Engineer: The target, a UPF0033 domain-containing protein, has a glycine in the middle of a glutamate-rich helix, a bare spot among long side chains. A 72-residue minibinder is modelled against that helix and the neighbouring strand.

Target sequence: MIKIDVVGKDCPIPLNEFRKALRKAPTGEIIEIVGTHELSKGEIALAAEETGQEILEIDEKEGVWKIVVRKVR

Starting binder: SIEAYAKLVRSLSAKSLEVFLERLEARGLVRLARRLAREIRRTGMARSRSFSAEERRLLAEFVRRQEARAAQ

A model of the two together, with the target as the first chain:
């Protein structure tokens, strides 16, 4: 599992960190990213969808969101 | 999972929801858009009092656009 902490970070940092982790991850890897920037949350989900990855979870508590993605291709 | 996207939608402010839906459509994610619209209709999400009036309008308009596209 790759864990990414972008709490308190604004665009473009959260999306860029997600894309970097996705490039480096082997197929089958789980990527967990947590952050607080609302627009980046949506952009990360769309980036995962565009690249054909599997979104396992999107959750949020007290303004901190979590997205869990499995790299499948 | 479409359930993850439904949770995402419930978590967004009206402004962020508008941006998300616009970007979803602009990127040509047609299958996701249709699946999300079906889930929104199935659950009655566009009529939920947990959303602001603006959010409800955005969701209803999104669903209508996807249904119109599917009918063509």
């Amino acid at each position: 599992m790759i864990k990414i902490d972008v709490v308190g970070k604004d665009c473009p940092i959260p999306l860029n960190e997600f894309r970097k982790a996705l490039r480096k991850a082997p197929t089958g890897e789980i990527i967990e990213i947590v952050g607080t920037h609302e627009l980046s949350k949506g952009e990360i989900a769309l980036a995962a969808e565009e690249t054909g990855q599997e979104i396992l979870e999107i959750d949020e508590k007290e303004g901190v969101w979590k997205i869990v993605v499995r790299k499948v291709r | 999972s479409i359930e993850a996207y439904a949770k995402l939608v419930r978590s967004l402010s009206a402004k962020s929801l508008e941006v998300f839906l616009e970007r979803l459509e602009a990127r040509g994610l047609v299958r996701l858009a249709r699946r999300l619209a079906r889930e929104i209709r199935r659950t009655g999400m566009a009529r939920s009092r947990s959303f602001s009036a603006e959010e409800r309008r955005l969701l209803a308009e999104f669903v209508r656009r996807q249904e119109a596209r599917a009918a063509q």

Analyst: Every structure here is computed, and every effect on binding is a prediction model's judgement of the interface, not a measurement. Each candidate is made from the parent sequence, meaning the best design so far.

Engineer: The first candidate has F20V and R27Y. Binder F20 lies on that glycine, target G42, and on L46. Binder R27 touches target L46 and forms salt bridges with E43 and E50. What happens?

Analyst: Predicted affinity decreases sharply, and the binder has no reliable placement. Valine may be too short to cover the glycine, and tyrosine lacks the positive charge, but their effects cannot be separated.

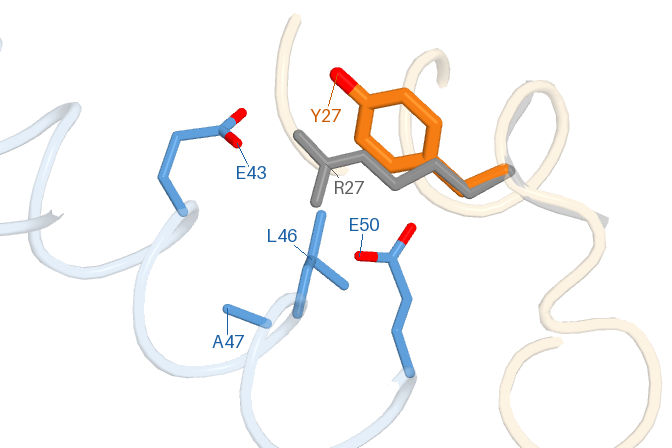
R27Y, overlaid on the parent's pose near target E43, L46 and E50, with the old side chain gray, the new one orange and target residues blue. Dashes in these pictures mark polar contacts in a single prediction; a bond that most other predictions lack is treated as absent in the text.

Engineer: What about S11T with S16Q? Binder S11 hydrogen-bonds to target K41, and S16 to target E38.

Analyst: The pair is predicted to be very harmful. No dependable pose emerges, so contacts offer no explanation, though either larger side chain might crowd a close polar contact.

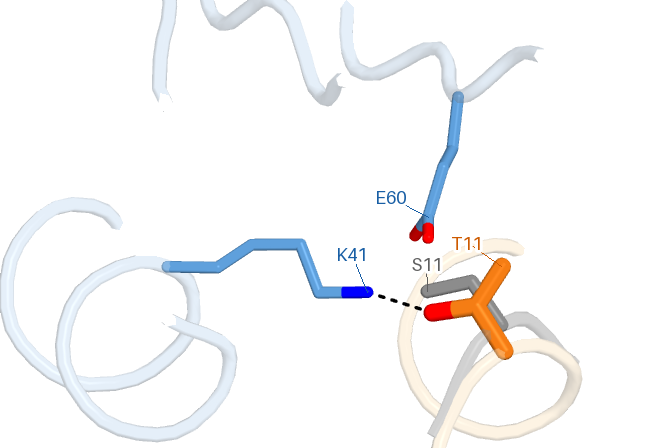
S11T beside target K41 and E60.

Engineer: And A4P? Binder A4, early in the first helix, rests on target I58.

Analyst: Predicted affinity increases greatly, and A4P enters the parent sequence. Proline touches both I55 and I58 on the target strand, and binder Y5 gains packing against target E49. Proline is often tolerated in a helix's first turn, where its ring may supply a rigid, nonpolar surface.

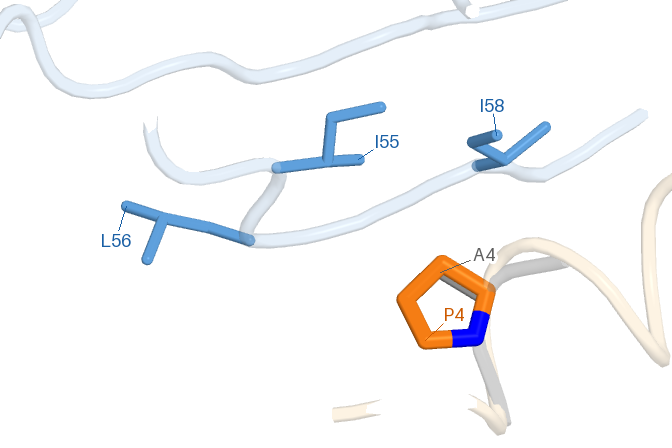
A4P beside target I55, L56 and I58.

Engineer: Next come Y5R and L12V. Binder Y5 hydrogen-bonds to target E49 and the A45 backbone and leans on I55, while L12, in a loop, touches target E38.

Analyst: There is a large decrease in predicted affinity, with no trustworthy pose. Losing tyrosine's combination of ring and hydroxyl could be responsible, as could shortening the loop residue.

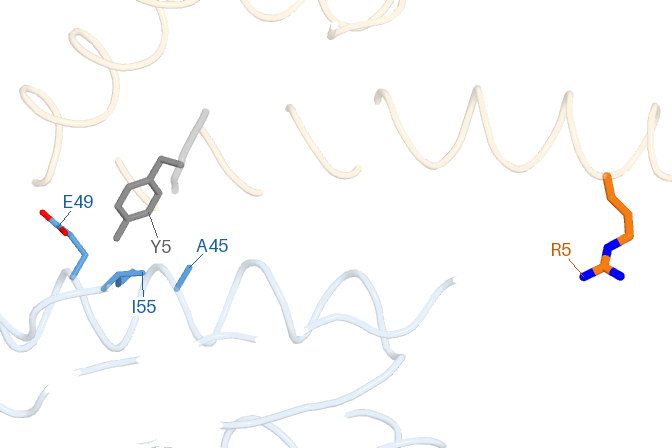
Y5R, overlaid on the parent's pose near target A45, E49 and I55.

Engineer: How about S16N and L29S? Binder S16 bonds to target E38, and L29, in the loop after the second helix, lies against target E49 and E50.

Analyst: Together they are predicted to be very harmful. N16 keeps the E38 bond and reaches target L39, while S29 makes a backbone hydrogen bond to E49 but loses leucine's packing. Binder Y5 also loses its bond to target A45, so the disturbance seems to spread.

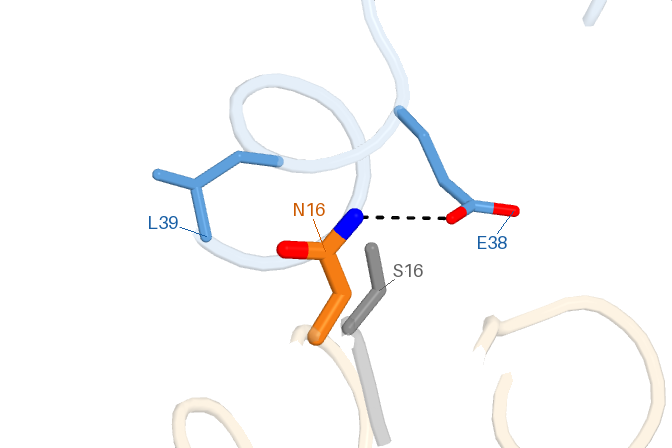
S16N beside target E38 and L39.

Engineer: What do L12F and F51L do? Binder L12 touches target E38, and binder F51, in another loop, has no lasting target contact.

Analyst: Predicted affinity increases, and both join the parent sequence. F12 spans target E38 and K41, and binder S11 adds a backbone hydrogen bond to K41. The ring plausibly covers the hydrocarbon stems of those charged residues. Binder L51 makes no steady contact, but an indirect contribution remains possible.

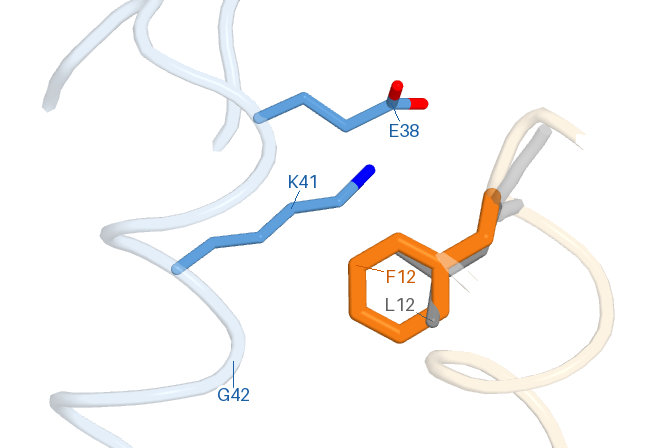
L12F beside target E38, K41 and G42.

Engineer: Consider P4L with L29R. Binder P4 sits on target I55 and I58, and L29 on target E49 and E50.

Analyst: Predicted affinity decreases steeply. L4 adds contact with target E57, but R29 retains only E50, and binder Y5 loses its hydrogen bond to E49. Extra reach along the strand apparently cannot offset looser contact along the helix.

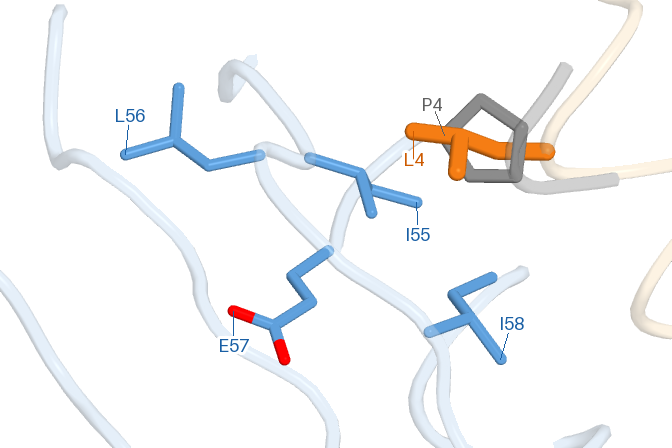
P4L beside target I55, E57 and I58.

Engineer: And P4V with S16H, replacing the proline on those isoleucines and the serine bonded to target E38?

Analyst: This candidate is predicted to be harmful. V4 keeps both isoleucines. H16 touches target E38 and L39 without the hydrogen bond, and binder F12 and S13 each lose contact or bonding with E38, suggesting that histidine displaces the adjoining loop.

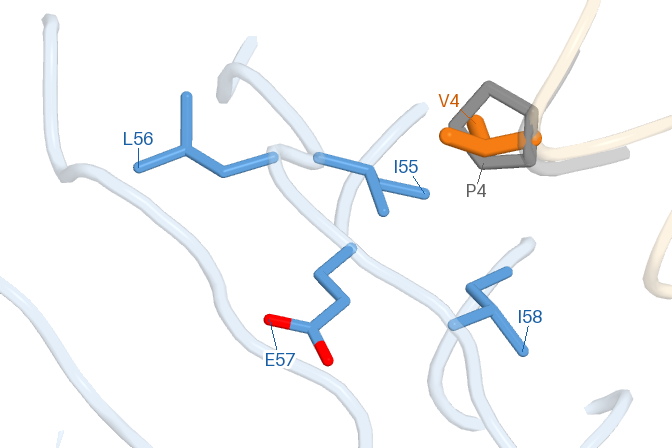
P4V beside target I55, E57 and I58.

Engineer: What if S16F alone replaces that serine at target E38?

Analyst: A large decrease in predicted affinity follows. F16 lies against target E38 and L39, but serine's hydrogen bond goes, along with bonds from binder S13 to E38 and from the S11 backbone to target K41. Bulk here probably pushes the neighbours out of position.

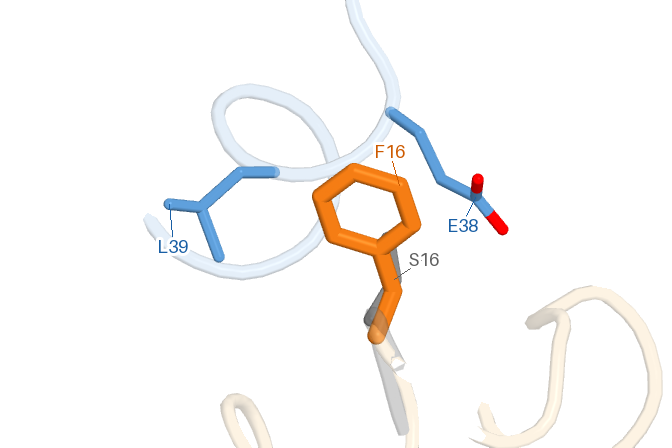
S16F beside target E38 and L39.

Engineer: Now S16G and R27K. Binder S16 bonds to target E38. Binder R27 pairs with target E43 and E50, touches L46, and sits near the target's R19.

Analyst: The combination is predicted to be helpful and becomes the parent sequence. G16 only grazes target E38 and L39. K27 keeps L46 and the E50 salt bridge, giving up E43 and the close approach to R19. Less crowding or less charge repulsion could explain the gain.

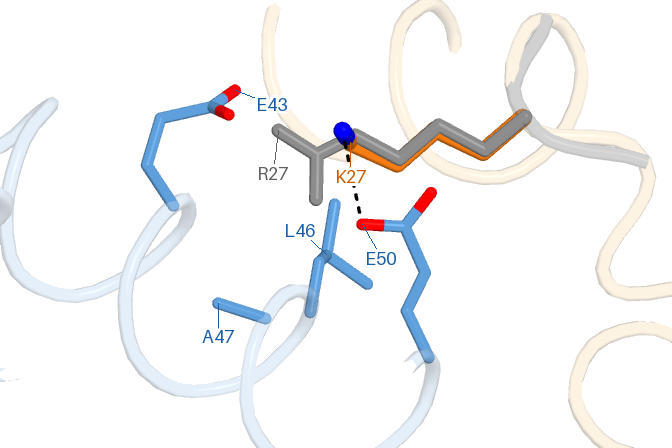
R27K beside target E43, L46 and E50.

Engineer: How do L8K and V19A fare? Binder L8 sits between target K41 and I58, and binder V19 touches target L39.

Analyst: They are predicted to be very harmful, leaving the binder's placement uncertain. Lysine brings charge to a nonpolar contact beside another lysine, and alanine offers less surface; either could matter.

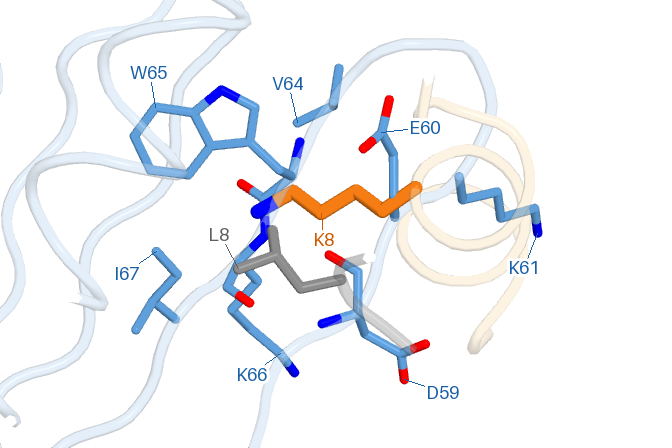
L8K, overlaid on the parent's pose, with target D59, E60, W65 and I67 among the residues drawn.

Engineer: And V19F by itself, at that contact with target L39?

Analyst: It is predicted to be harmless, with essentially no change, so the parent sequence keeps valine. F19 reaches target E43 as well as L39, while binder K27 loses packing on E50. There seems to be room for a ring but little reward.

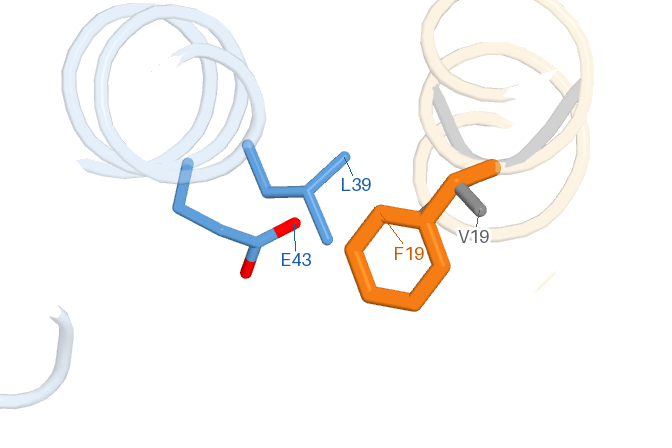
V19F beside target L39 and E43.

Engineer: What of P4Y with F20M? Binder P4 covers target I55 and I58, and F20 covers target G42 and L46.

Analyst: Predicted affinity decreases greatly, and no convincing pose remains. Tyrosine may be too large for the strand contact, or flexible methionine a poor substitute for a flat ring over glycine.

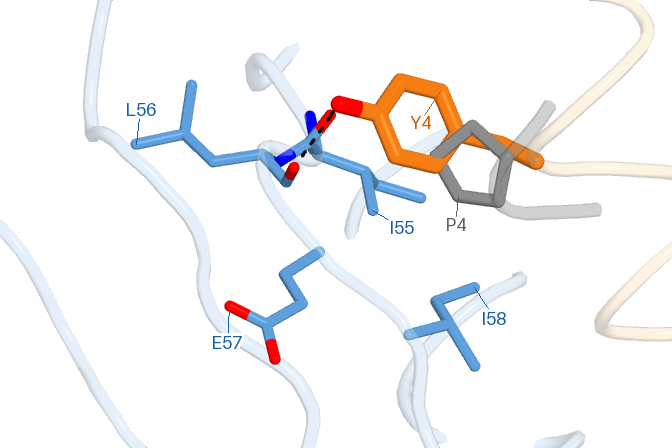
P4Y beside target I55, E57 and I58.

Engineer: Take L29R alone, where leucine lies along target E49 and E50.

Analyst: Predicted affinity decreases. R29 touches both glutamates and forms a salt bridge with E49, yet binder Y5 loses its bond to the target A45 backbone. A new charge pair may not be worth disturbing the tyrosine that shares E49.

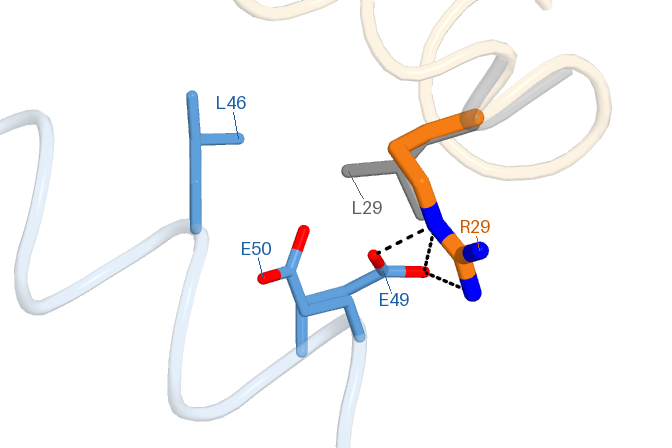
L29R beside target L46, E49 and E50.

Engineer: What about L8F and L24I? Binder L8 contacts target K41 and I58, and L24 contacts target L46.

Analyst: The pair is predicted to be strongly harmful. F8 keeps its partners and adds target G42 and A45, and I24 still meets L46. The contacts do not explain this result.

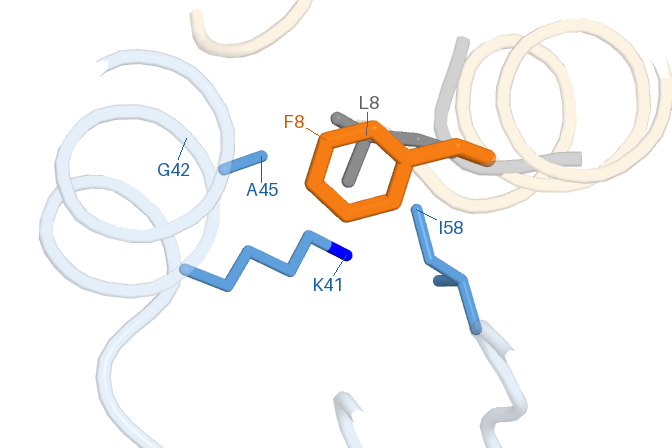
L8F beside target K41, G42, A45 and I58.

Engineer: Then F20M with K27N? Binder F20 lies over target G42 and L46, while K27 touches L46 and pairs with E50.

Analyst: Predicted affinity decreases sharply, with no reliable placement. Every candidate replacing F20 shares that fate, which suggests the ring matters, but each carries another mutation. Here asparagine also removes a positive charge.

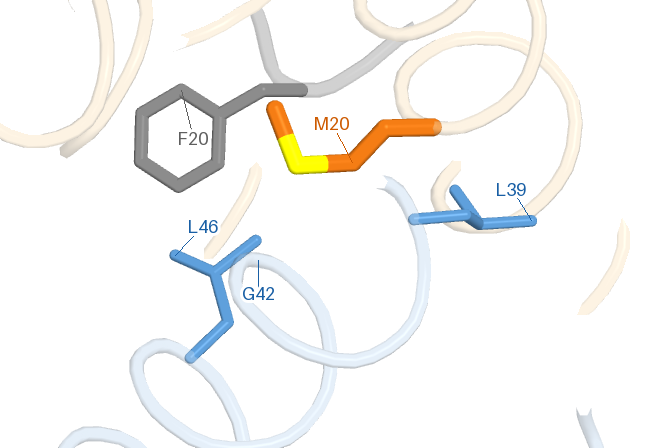
F20M beside target L39, G42 and L46.

Engineer: How does F12H do, given that binder F12 spans target E38 and K41?

Analyst: This mutation is predicted to be very harmful. H12 touches only E38, and binder L8 loses K41 too. A smaller, more polar ring seems unable to maintain the packing around that lysine.

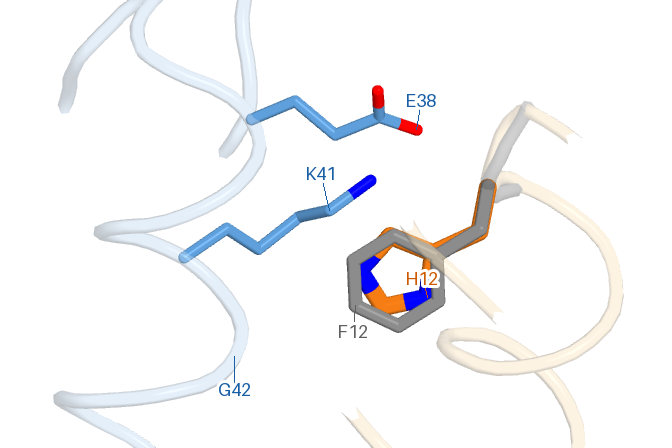
F12H beside target E38, K41 and G42.

Engineer: And F12Y with K27R? That changes the same ring on target E38 and K41, plus the lysine on target L46 and E50.

Analyst: Predicted affinity decreases. Y12 keeps its partners and hydrogen-bonds to the target G42 backbone, and R27 regains the E43 salt bridge, but binder L24 loses L46. Burying a hydroxyl may cost more than its bond returns, or arginine may fit less well.

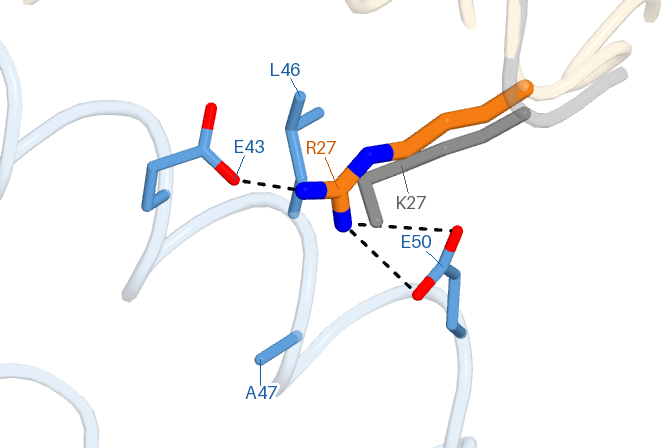
K27R beside target E43, L46 and E50.

Engineer: What about P4A and F12L, restoring the starting residues where proline meets target I55 and I58 and phenylalanine meets E38 and K41?

Analyst: The decrease in predicted affinity is large. A4 reaches only I58, L12 only E38, and binder S11 loses its backbone bond to K41. This fits the idea that both positions benefit from bridging neighbouring target side chains.

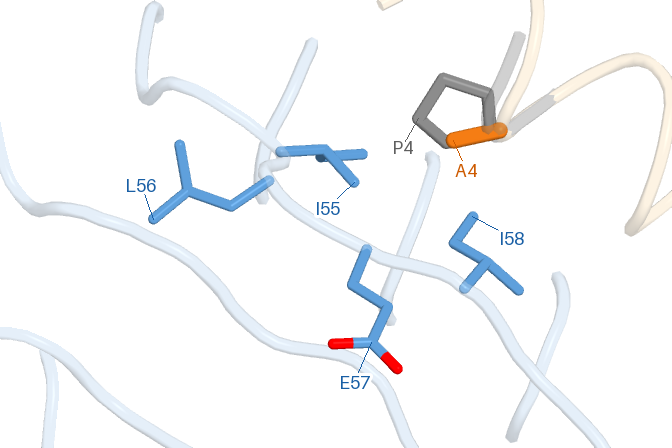
P4A beside target I55, L56 and I58.

Engineer: Which design comes out best overall?

Analyst: The one carrying A4P, L12F, S16G, R27K and F51L. Its predicted affinity is far above the start's, and its interface is modelled with confidence.

Final binder: SIEPYAKLVRSFSAKGLEVFLERLEAKGLVRLARRLAREIRRTGMARSRSLSAEERRLLAEFVRRQEARAAQ

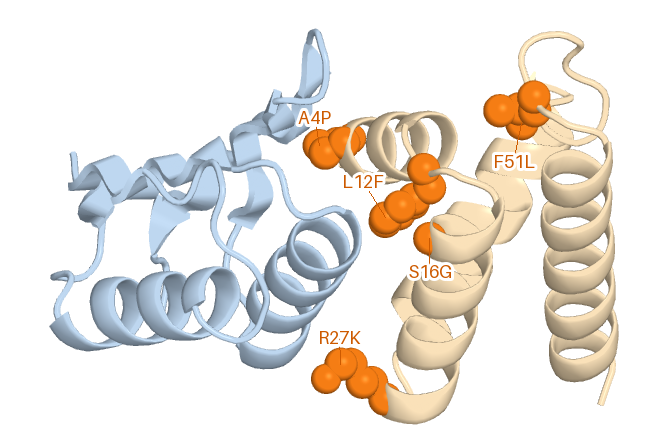
The final complex, with the target pale blue, the binder pale orange and side chains that differ from the start as orange spheres.

Engineer: So what does this target want from a binder?

Analyst: Although the site is acidic, the predictions favor well-fitted nonpolar contacts with polar bonds around them. Proline at binder position 4, against target I55 and I58, has the clearest support. Phenylalanine is favored at 12, across target E38 and K41, and apparently at 20, over target G42 and L46. Position 16 does best when small and 27 with lysine facing target E50, though glycine and lysine are only assessed together.

The favored design also keeps binder Y5 bonded to target A45 and E49, S11 and S13 bonded to target K41 and E38, and K7 and R23 paired with target D59 and E43. Binder leucines 8, 24, 29 and 32 complete the packing, and position 19 accepts valine or phenylalanine.

The predictions argue against bulk at binder position 16, histidine at 12 and arginine at 29, and, less directly, against replacing Y5, L8 or F20. An added contact or salt bridge tends not to raise predicted affinity when it costs the hydrogen bonds and packing already in place.